The starting design is an antibody Fv whose heavy and light variable domains sit against a largely helical surface of an ATP-binding protein from Actinomycetes. No one measured binding here: the structures and outcomes alike come from computation.

Target sequence: MTPQAAQAAVDSACRRLRLPTVRAVIDEAVKVAEREQLTSHGFLAELLLAECDDRDRRSTLRRVAAAGFPRQKWLGDFDF

Starting design: VH: QVQLVQSGAEVKKPGSSVKVSCKASGYFILFSTIHWVRQAPGQGLEWMGWIRPHKGESQYNEKFKGRVTITADKSTSTAYMELSSLRSEDTAVYYCARLSSISSYWGQGTTVTVSS VL: DIQMTQSPSSLSASVGDRVTITCKASQNIGDYLAWYQQKPGKAPKSLISSASNLQSGVPSRFSGSGSGTDFTLTISSLQPEDFATYFCQQNVGYAPTFGQGTKVEIK

Here is the predicted structure of the unmutated complex.
């Protein structure tokens, strides 16, 4: 598999598997992994943990919004 | 595996600023949420703010808003917390931490002493 | 913001005692609750995540329970190395908040 084909496969798999964080960071993460000499397990684990962290934050924000926690008021929100 | 290594202890005068560094060795500070938490002598833990370097987002505790700035340098895998207009009540140990629902990592802490 | 209230603020116990520490959230946080142990001069150490998930390397005498607003950390048989301060932390809001801590002292 060529490097370009591998990049395209990762992008497509991330979309299908709903991994938006991995998809957004993969190219930079590869550079960091090479610079830091990460093991294959270390690299994969950190990508998955970053996705889990972001997913938890997205879920937390949805729960806060659904529970009716106060939102920041701003000028466009004057429809009384 | 992941270690968060912080800069050394500092002694500061009231009215000055301090900038504490937090270097991630091995992995992905840039792809995580990094928190800053302080602890005054004999006191509990007080959250100061967080940064998400990969999203370009940050949030600060209102108590510190206007005095605290949290940044990150992707090229060195390092986060920074700067606290300005220091007062004696800012004397504390300052921690960087990754606080996730699965696992948490804490830096060793940086003692900042504010005295005249 | 979500307030976390621990009780007791301190306790004295002997080796072998069963110790129970409680943490109450000001609103429903599901199971988004962590417990930490802290010894003087050291950073907090994670014990439990998600209210009841024991962290790697943590002895099985530690357990956590609860959901919603009421949470408990239990040490089934206190050991000499367990004399420390214990904190709860909520992880559901925009910003984490911590309980004020419970100091466990040797009797």
């Amino acid at each position: 598999m060529t490097p370009q084909a591998a990049q395209a496969a990762v992008d497509s798999a991330c979309r299908r598997l709903r991994l938006p964080t991995v998809r957004a960071v993969i190219d930079e993460a590869v550079k960091v992994a090479e610079r830091e000499q990460l093991t294959s397990h270390g690299f994969l684990a950190e990508l998955l943990l970053a996705e889990c962290d972001d997913r938890d934050r997205r879920s937390t924000l949805r729960r806060v919004a659904a529970a009716g926690f106060p939102r920041q008021k701003w000028l466009g929100d004057f429809d009384f | 595996q992941v270690q968060l290594v912080q800069s050394g202890a500092e002694v500061k005068k009231p009215g000055s600023s301090v900038k504490v560094s937090c270097k991630a060795s091995g992995y992905f500070i840039l792809f995580s949420t990094i928190h800053w938490v302080r602890q005054a002598p004999g006191q509990g833990l007080e959250w100061m703010g967080w940064i998400r370097p990969h999203k370009g987002e940050s949030q600060y505790n209102e108590k510190f808003k206007g005095r605290v700035t949290i940044t990150a340098d992707k090229s060195t895998s390092t986060a920074y917390m700067e606290l300005s207009s220091l007062r004696s009540e800012d004397t504390a140990v300052y921690y960087c931490a990754r606080l996730s629902s699965i696992s948490s990592y804490w830096g060793q802490g940086t003692t900042v002493t504010v005295s005249s | 913001d979500i307030q976390m209230t621990q009780s007791p603020s301190s306790l004295s116990a002997s080796v072998g005692d069963r110790v129970t520490i409680t943490c109450k959230a000001s609103q429903n946080i599901g199971d988004y609750l962590a417990w930490y142990q802290q010894k003087p001069g050291k950073a907090p150490k994670s014990l439990i995540s998600s209210a009841s998930n024991l962290q790697s390397g943590v002895p099985s005498r530690f357990s956590g329970s609860g959901s919603g607003t009421d949470f408990t950390l239990t040490i089934s048989s206190l050991q000499p190395e367990d004399f420390a301060t214990y904190f709860c932390q909520q992880n559901v809001g925009y910003a984490p908040t911590f309980g004020q801590g419970t100091k466990v002292e040797i009797k």

Residues are numbered sequentially along each chain, and binder residues are marked heavy or light. Heavy CDR-H1 lays Phe28 and Phe31 on a mostly nonpolar patch around target Val25, Ala29 and Val32. Nearby, heavy Arg98, Thr33 and Arg52 meet the target's acidic Glu46, Asp53 and Asp54, respectively. The light chain rests against target Leu61, Arg63 and Phe69. Each mutant is compared with the incumbent, the best design up to that point.

Light Val92Trp is likely an improvement. In CDR-L3, the valine only grazes target Thr60, Arg63 and Val64. Tryptophan lies against Arg63, Val64 and Ala67, and a backbone hydrogen bond to Arg63 appears. The broad indole ring probably covers helix surface that valine is too short to reach. This mutant becomes the incumbent.

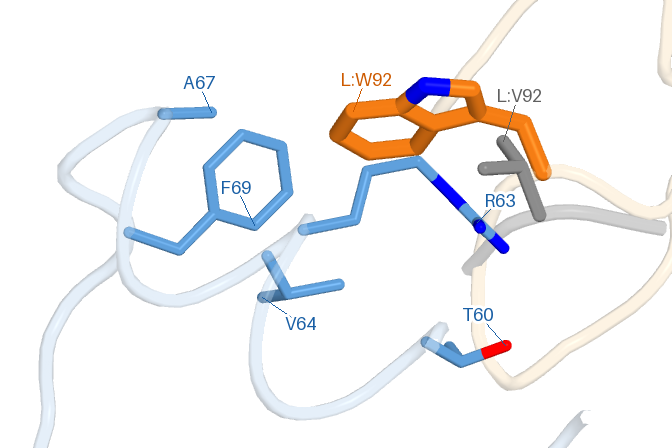
Light Val92Trp beside target Arg63, Val64 and Ala67, with the old side chain gray, the new one orange and target residues blue. These views use one predicted model apiece and draw its polar contacts as dashes; the text follows the consensus of the predictions, so the two can differ.

Introduced into this binder, light Tyr32Lys is predicted to be neutral. The CDR-L1 tyrosine lies against target Arg63 and hydrogen-bonds to it. Lysine keeps the packing but gives up the bond and brings a like charge close. A new salt bridge from heavy Lys55 to target Asp54 may offset that cost. Tyrosine stays.

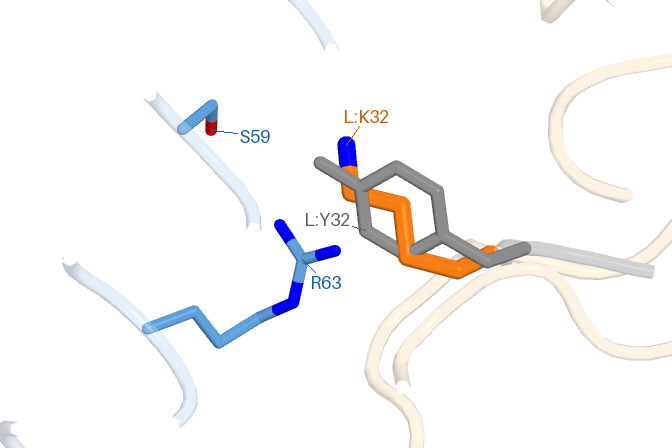
Light Tyr32Lys with target Ser59 and Arg63.

Heavy Glu57Asp produces far looser predicted binding than the incumbent. In CDR-H2, the glutamate forms a salt bridge with target Arg57 and touches Phe78. Aspartate, one carbon shorter, loses both and sits near the target's similarly charged Asp77. Light Trp92 also leaves target Val64 and Ala67. Reach seems to matter as well as charge, and glutamate is retained.

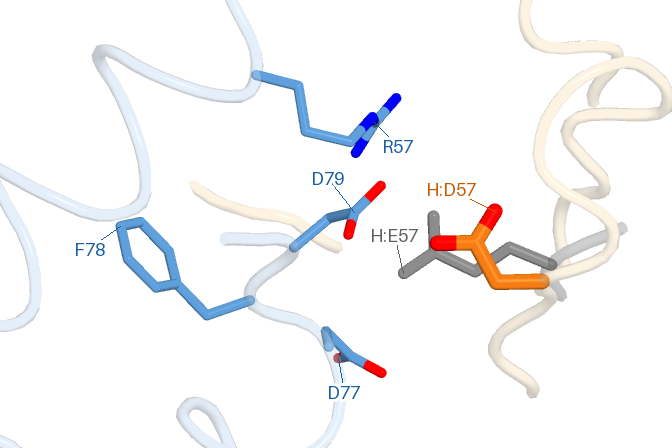
Heavy Glu57Asp among target Arg57, Asp77, Phe78 and Asp79.

With heavy His54Tyr in place, the binder is expected to hold the target about as well. This CDR-H2 position trades a hydrogen bond to target Asp54 for ring packing against Val25. The polar loss and nonpolar gain plausibly cancel, and the incumbent stands.

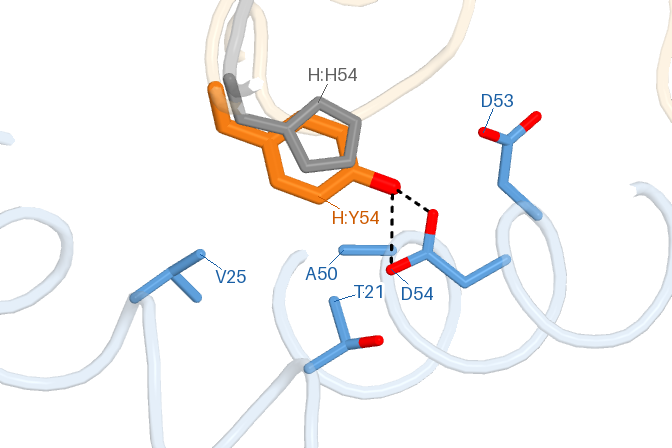
Heavy His54Tyr near target Val25, Asp53 and Asp54.

The binder with heavy Ser32Asp is a comparable hit in the prediction. The CDR-H1 serine hardly reaches target Asp53. Aspartate puts a negative charge beside it, and heavy Arg98 loses its salt bridge to target Glu46. Both look unfavorable, so the contacts do not explain the tie. The change is dropped.

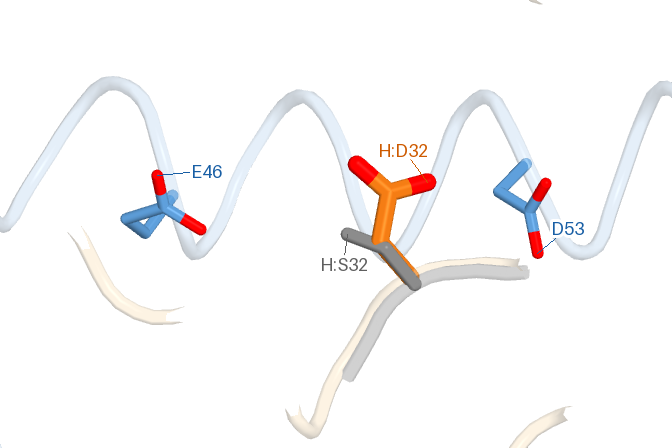
Heavy Ser32Asp with target Glu46 and Asp53.

Heavy Phe31Leu is likely a wash. The CDR-H1 ring rests on target Val25, Glu28 and Ala29, whereas leucine keeps Val25 and turns toward Glu46 and Ala50. Either hydrophobic side chain apparently finds enough surface to cover. Phenylalanine remains.

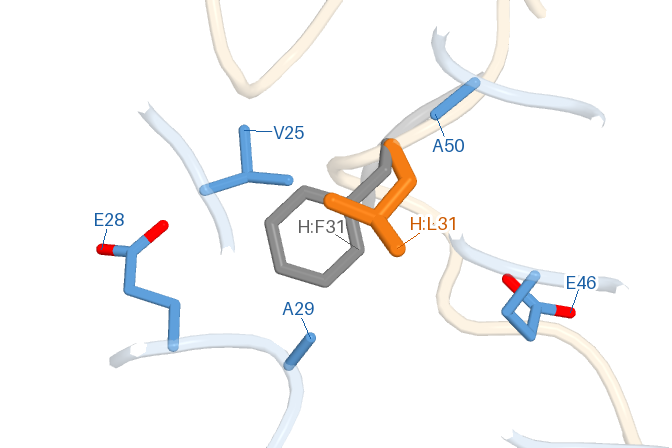
Heavy Phe31Leu among target Val25, Glu28, Ala29, Glu46 and Ala50.

Introduced next, heavy Tyr27Ala is a predicted improvement for binding. Both residues touch target Glu46, so the telling differences lie elsewhere in CDR-H1: heavy Phe28 gains a backbone hydrogen bond to Glu46, and heavy Phe31 reaches target Val32. Removing the bulky ring may let the loop settle more snugly. Alanine joins light Trp92 in the incumbent.

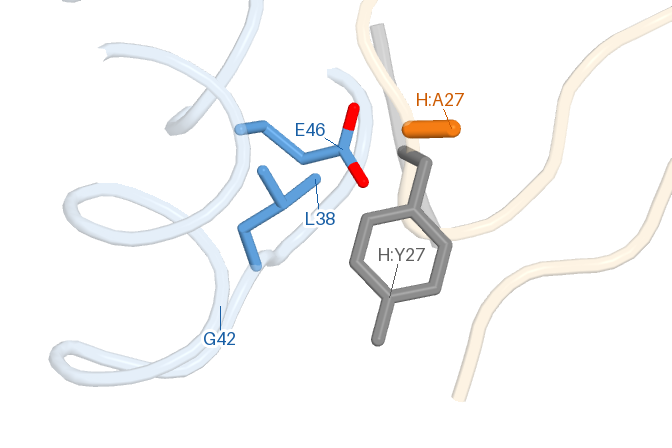
Heavy Tyr27Ala near target Leu38, Gly42 and Glu46.

Heavy His54Tyr, tried on this updated incumbent, gives equivalent predicted binding. Histidine now touches target Val25 as well as hydrogen-bonding to Asp54, and tyrosine keeps only the Val25 contact. Heavy Phe28 also slips off target Ala29, Ala33 and Leu38. Why these losses cost so little is unclear from the contacts. Histidine stays.

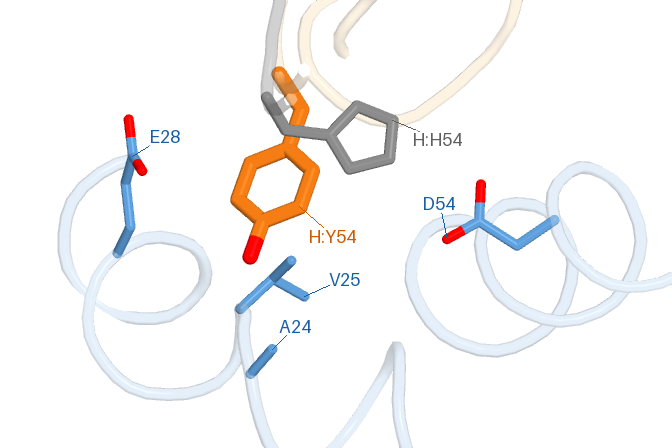
Heavy His54Tyr with target Ala24, Val25, Glu28 and Asp54.

With heavy Ser32Phe in place, the binder is expected to bind better. Where serine merely brushes target Asp53, phenylalanine spreads across Glu46, Leu49, Ala50 and Asp53. Since aspartate brought no gain here, the benefit probably comes from filling space with a nonpolar ring, which can also lie against the carbon stems of acidic residues. That appears to outweigh lost contacts with target Leu47, Val32 and Arg35. The change is carried forward.

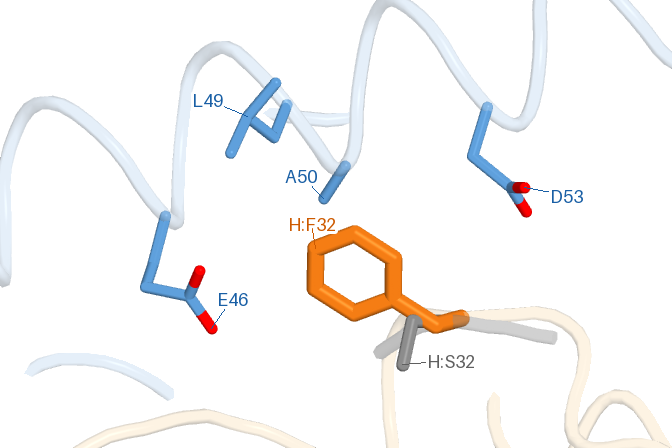
Heavy Ser32Phe with target Glu46, Leu49, Ala50 and Asp53.

The binder with heavy Ala27Tyr is predicted to be a weaker hit than the incumbent. Alanine now only skims target Leu38 and Glu46, and the restored tyrosine presses on Glu46. Target Glu36 gains a backbone hydrogen bond with heavy Gly26 but loses its salt bridge to heavy Lys23. The reversal supports the idea that a bulky ring here hinders how the loop sits. Alanine is kept.

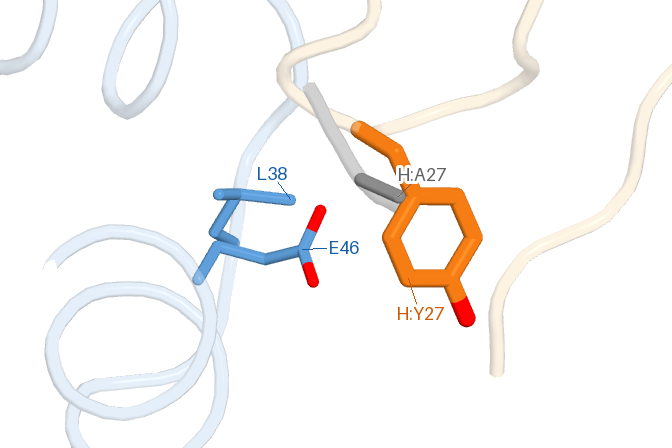
Heavy Ala27Tyr beside target Leu38 and Glu46.

Heavy Arg52Tyr likely makes little difference. The CDR-H2 arginine forms a salt bridge with target Asp54 but also lies against the positive Arg57. Tyrosine keeps that packing while shedding both the attraction and the repulsion, which may balance. Nearby, heavy His54 swaps its bond to Asp54 for contact with Val25, and heavy Lys55 approaches Arg57. The incumbent is unchanged.

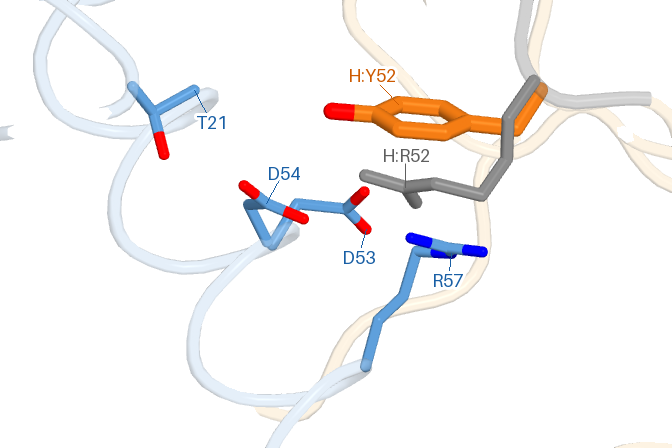
Heavy Arg52Tyr near target Asp53, Asp54 and Arg57.

Introduced into the incumbent, heavy Thr33Asp is a large predicted setback. This CDR-H1 threonine hydrogen-bonds to target Asp53 through both backbone and side chain. Aspartate, which cannot replace the hydroxyl as a donor, abandons Asp53 and pairs with target Arg57. Heavy Arg98 picks up Asp53, but heavy Phe28 loses its backbone bond to Glu46, heavy Phe32 leaves Glu46, and heavy Lys23 parts from Glu36. The new salt bridges seem poor compensation for an unseated loop, and threonine stays.

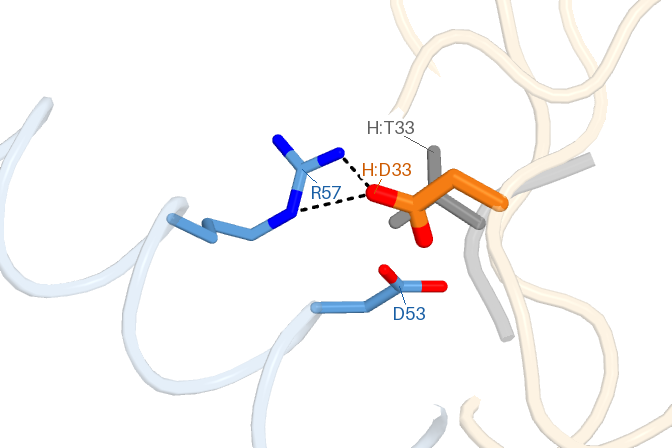
Heavy Thr33Asp with target Asp53 and Arg57.

Heavy Ser101Leu, compared with the incumbent, produces similar modelled binding. In CDR-H3, a hydrogen bond to target Asp56 gives way to packing against the same residue. Heavy Phe28 gains target Leu47, and light Tyr94 gains a backbone hydrogen bond to target Arg57. The exchange appears even, and serine is retained.

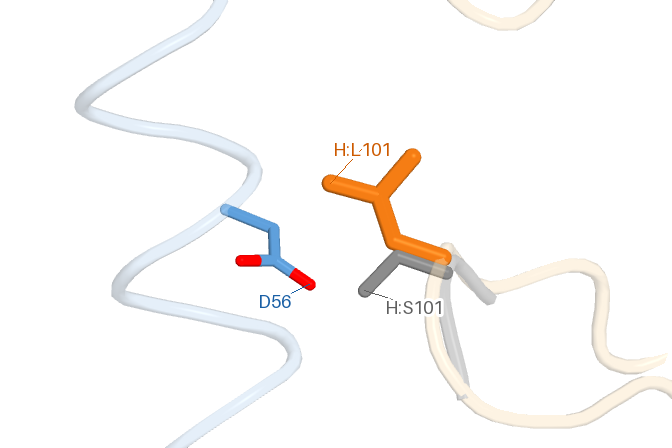
Heavy Ser101Leu beside target Asp56.

With heavy Phe28Met in place, predicted binding is about the same. The CDR-H1 phenylalanine contacts target Ala29, Val32, Ala33, Leu38, Phe43 and Glu46. Methionine covers only Val32 and Glu46, but preserves the backbone hydrogen bond to Glu46, while heavy Phe31 regains Val32. A flexible hydrophobic side chain may be enough to hold the loop in position. The incumbent keeps phenylalanine.

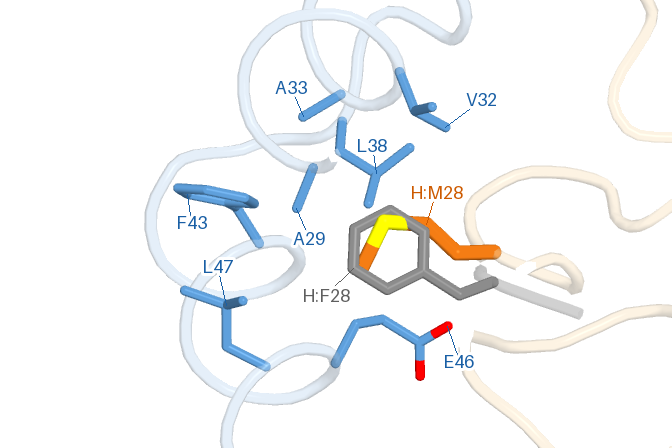
Heavy Phe28Met among target Ala29, Val32, Leu38, Phe43 and Glu46.

The binder with heavy Gln59Ile is predicted to match the incumbent. This CDR-H2 glutamine has only glancing contact with target Gln72 and Trp74, and isoleucine makes no lasting contact at all. There is probably little to lose at this edge of the interface, and the change is set aside.

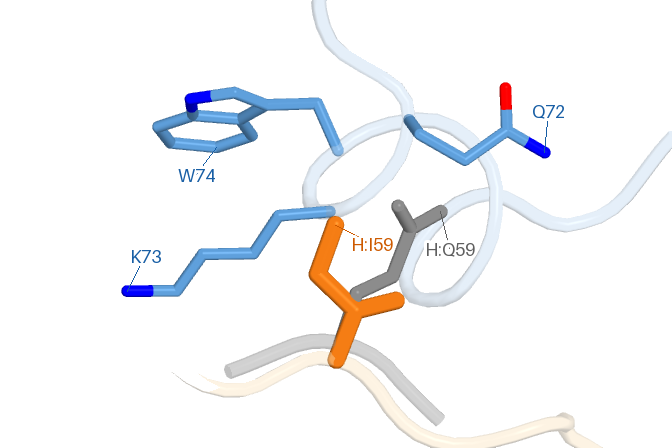
Heavy Gln59Ile near target Gln72, Lys73 and Trp74.

Heavy Phe28His is likely a major setback. Of phenylalanine's contacts, histidine keeps only target Val32, and the backbone bond to Glu46 disappears. The binder shifts: heavy Leu30 moves onto target Glu28 and Ala29, heavy Phe31 leaves Val25 and Glu28 for Glu46, and heavy Lys23 loses Glu36. Because methionine is tolerated and this polar ring is not, the site appears to need hydrophobicity more than aromaticity. Phenylalanine stays.

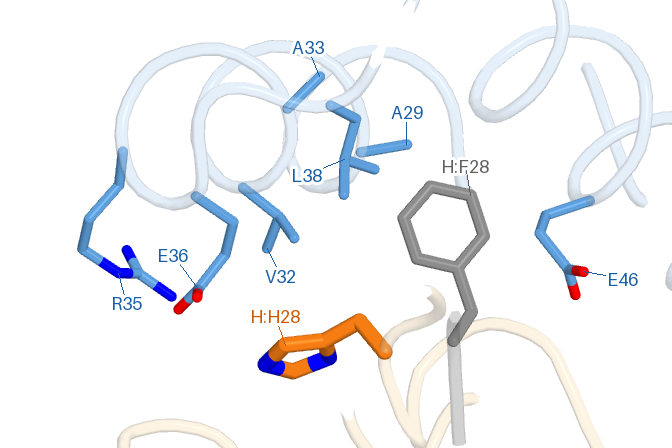
Heavy Phe28His among target Ala29, Val32, Ala33, Leu38 and Glu46.

The best design overall combines light Val92Trp, heavy Tyr27Ala and heavy Ser32Phe. It is predicted to bind far better than the starting design, with a confidently modelled interface.

Final design: VH: QVQLVQSGAEVKKPGSSVKVSCKASGAFILFFTIHWVRQAPGQGLEWMGWIRPHKGESQYNEKFKGRVTITADKSTSTAYMELSSLRSEDTAVYYCARLSSISSYWGQGTTVTVSS VL: DIQMTQSPSSLSASVGDRVTITCKASQNIGDYLAWYQQKPGKAPKSLISSASNLQSGVPSRFSGSGSGTDFTLTISSLQPEDFATYFCQQNWGYAPTFGQGTKVEIK

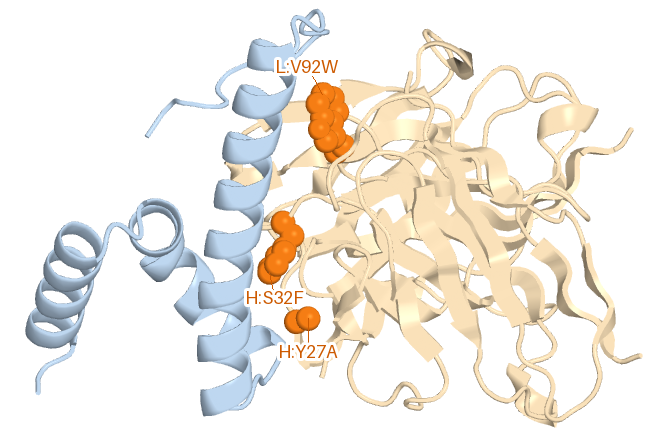
The whole final complex, with the target pale blue, the binder pale orange and the side chains that differ from the start as orange spheres.

For this target, the predictions favor a well-seated CDR-H1. They call for a hydrophobic side chain at heavy 28, phenylalanine or methionine, on the patch around target Val32, and phenylalanine at heavy 32 over Leu49 and Ala50. Heavy 27 does better as a small alanine, while heavy 31 accepts phenylalanine or leucine. On the light chain, tryptophan at 92 suits the helix bearing target Arg63, Val64 and Ala67.

The polar contacts most worth preserving appear to be heavy Thr33 with target Asp53 and heavy Glu57 with target Arg57. Light 32 and heavy 52, 54, 59 and 101 tolerate the replacements tried, without predicted gain. The models argue against tyrosine at heavy 27, histidine at heavy 28, and aspartate at heavy 33 or 57, even where a change keeps the charge or offers a new salt bridge.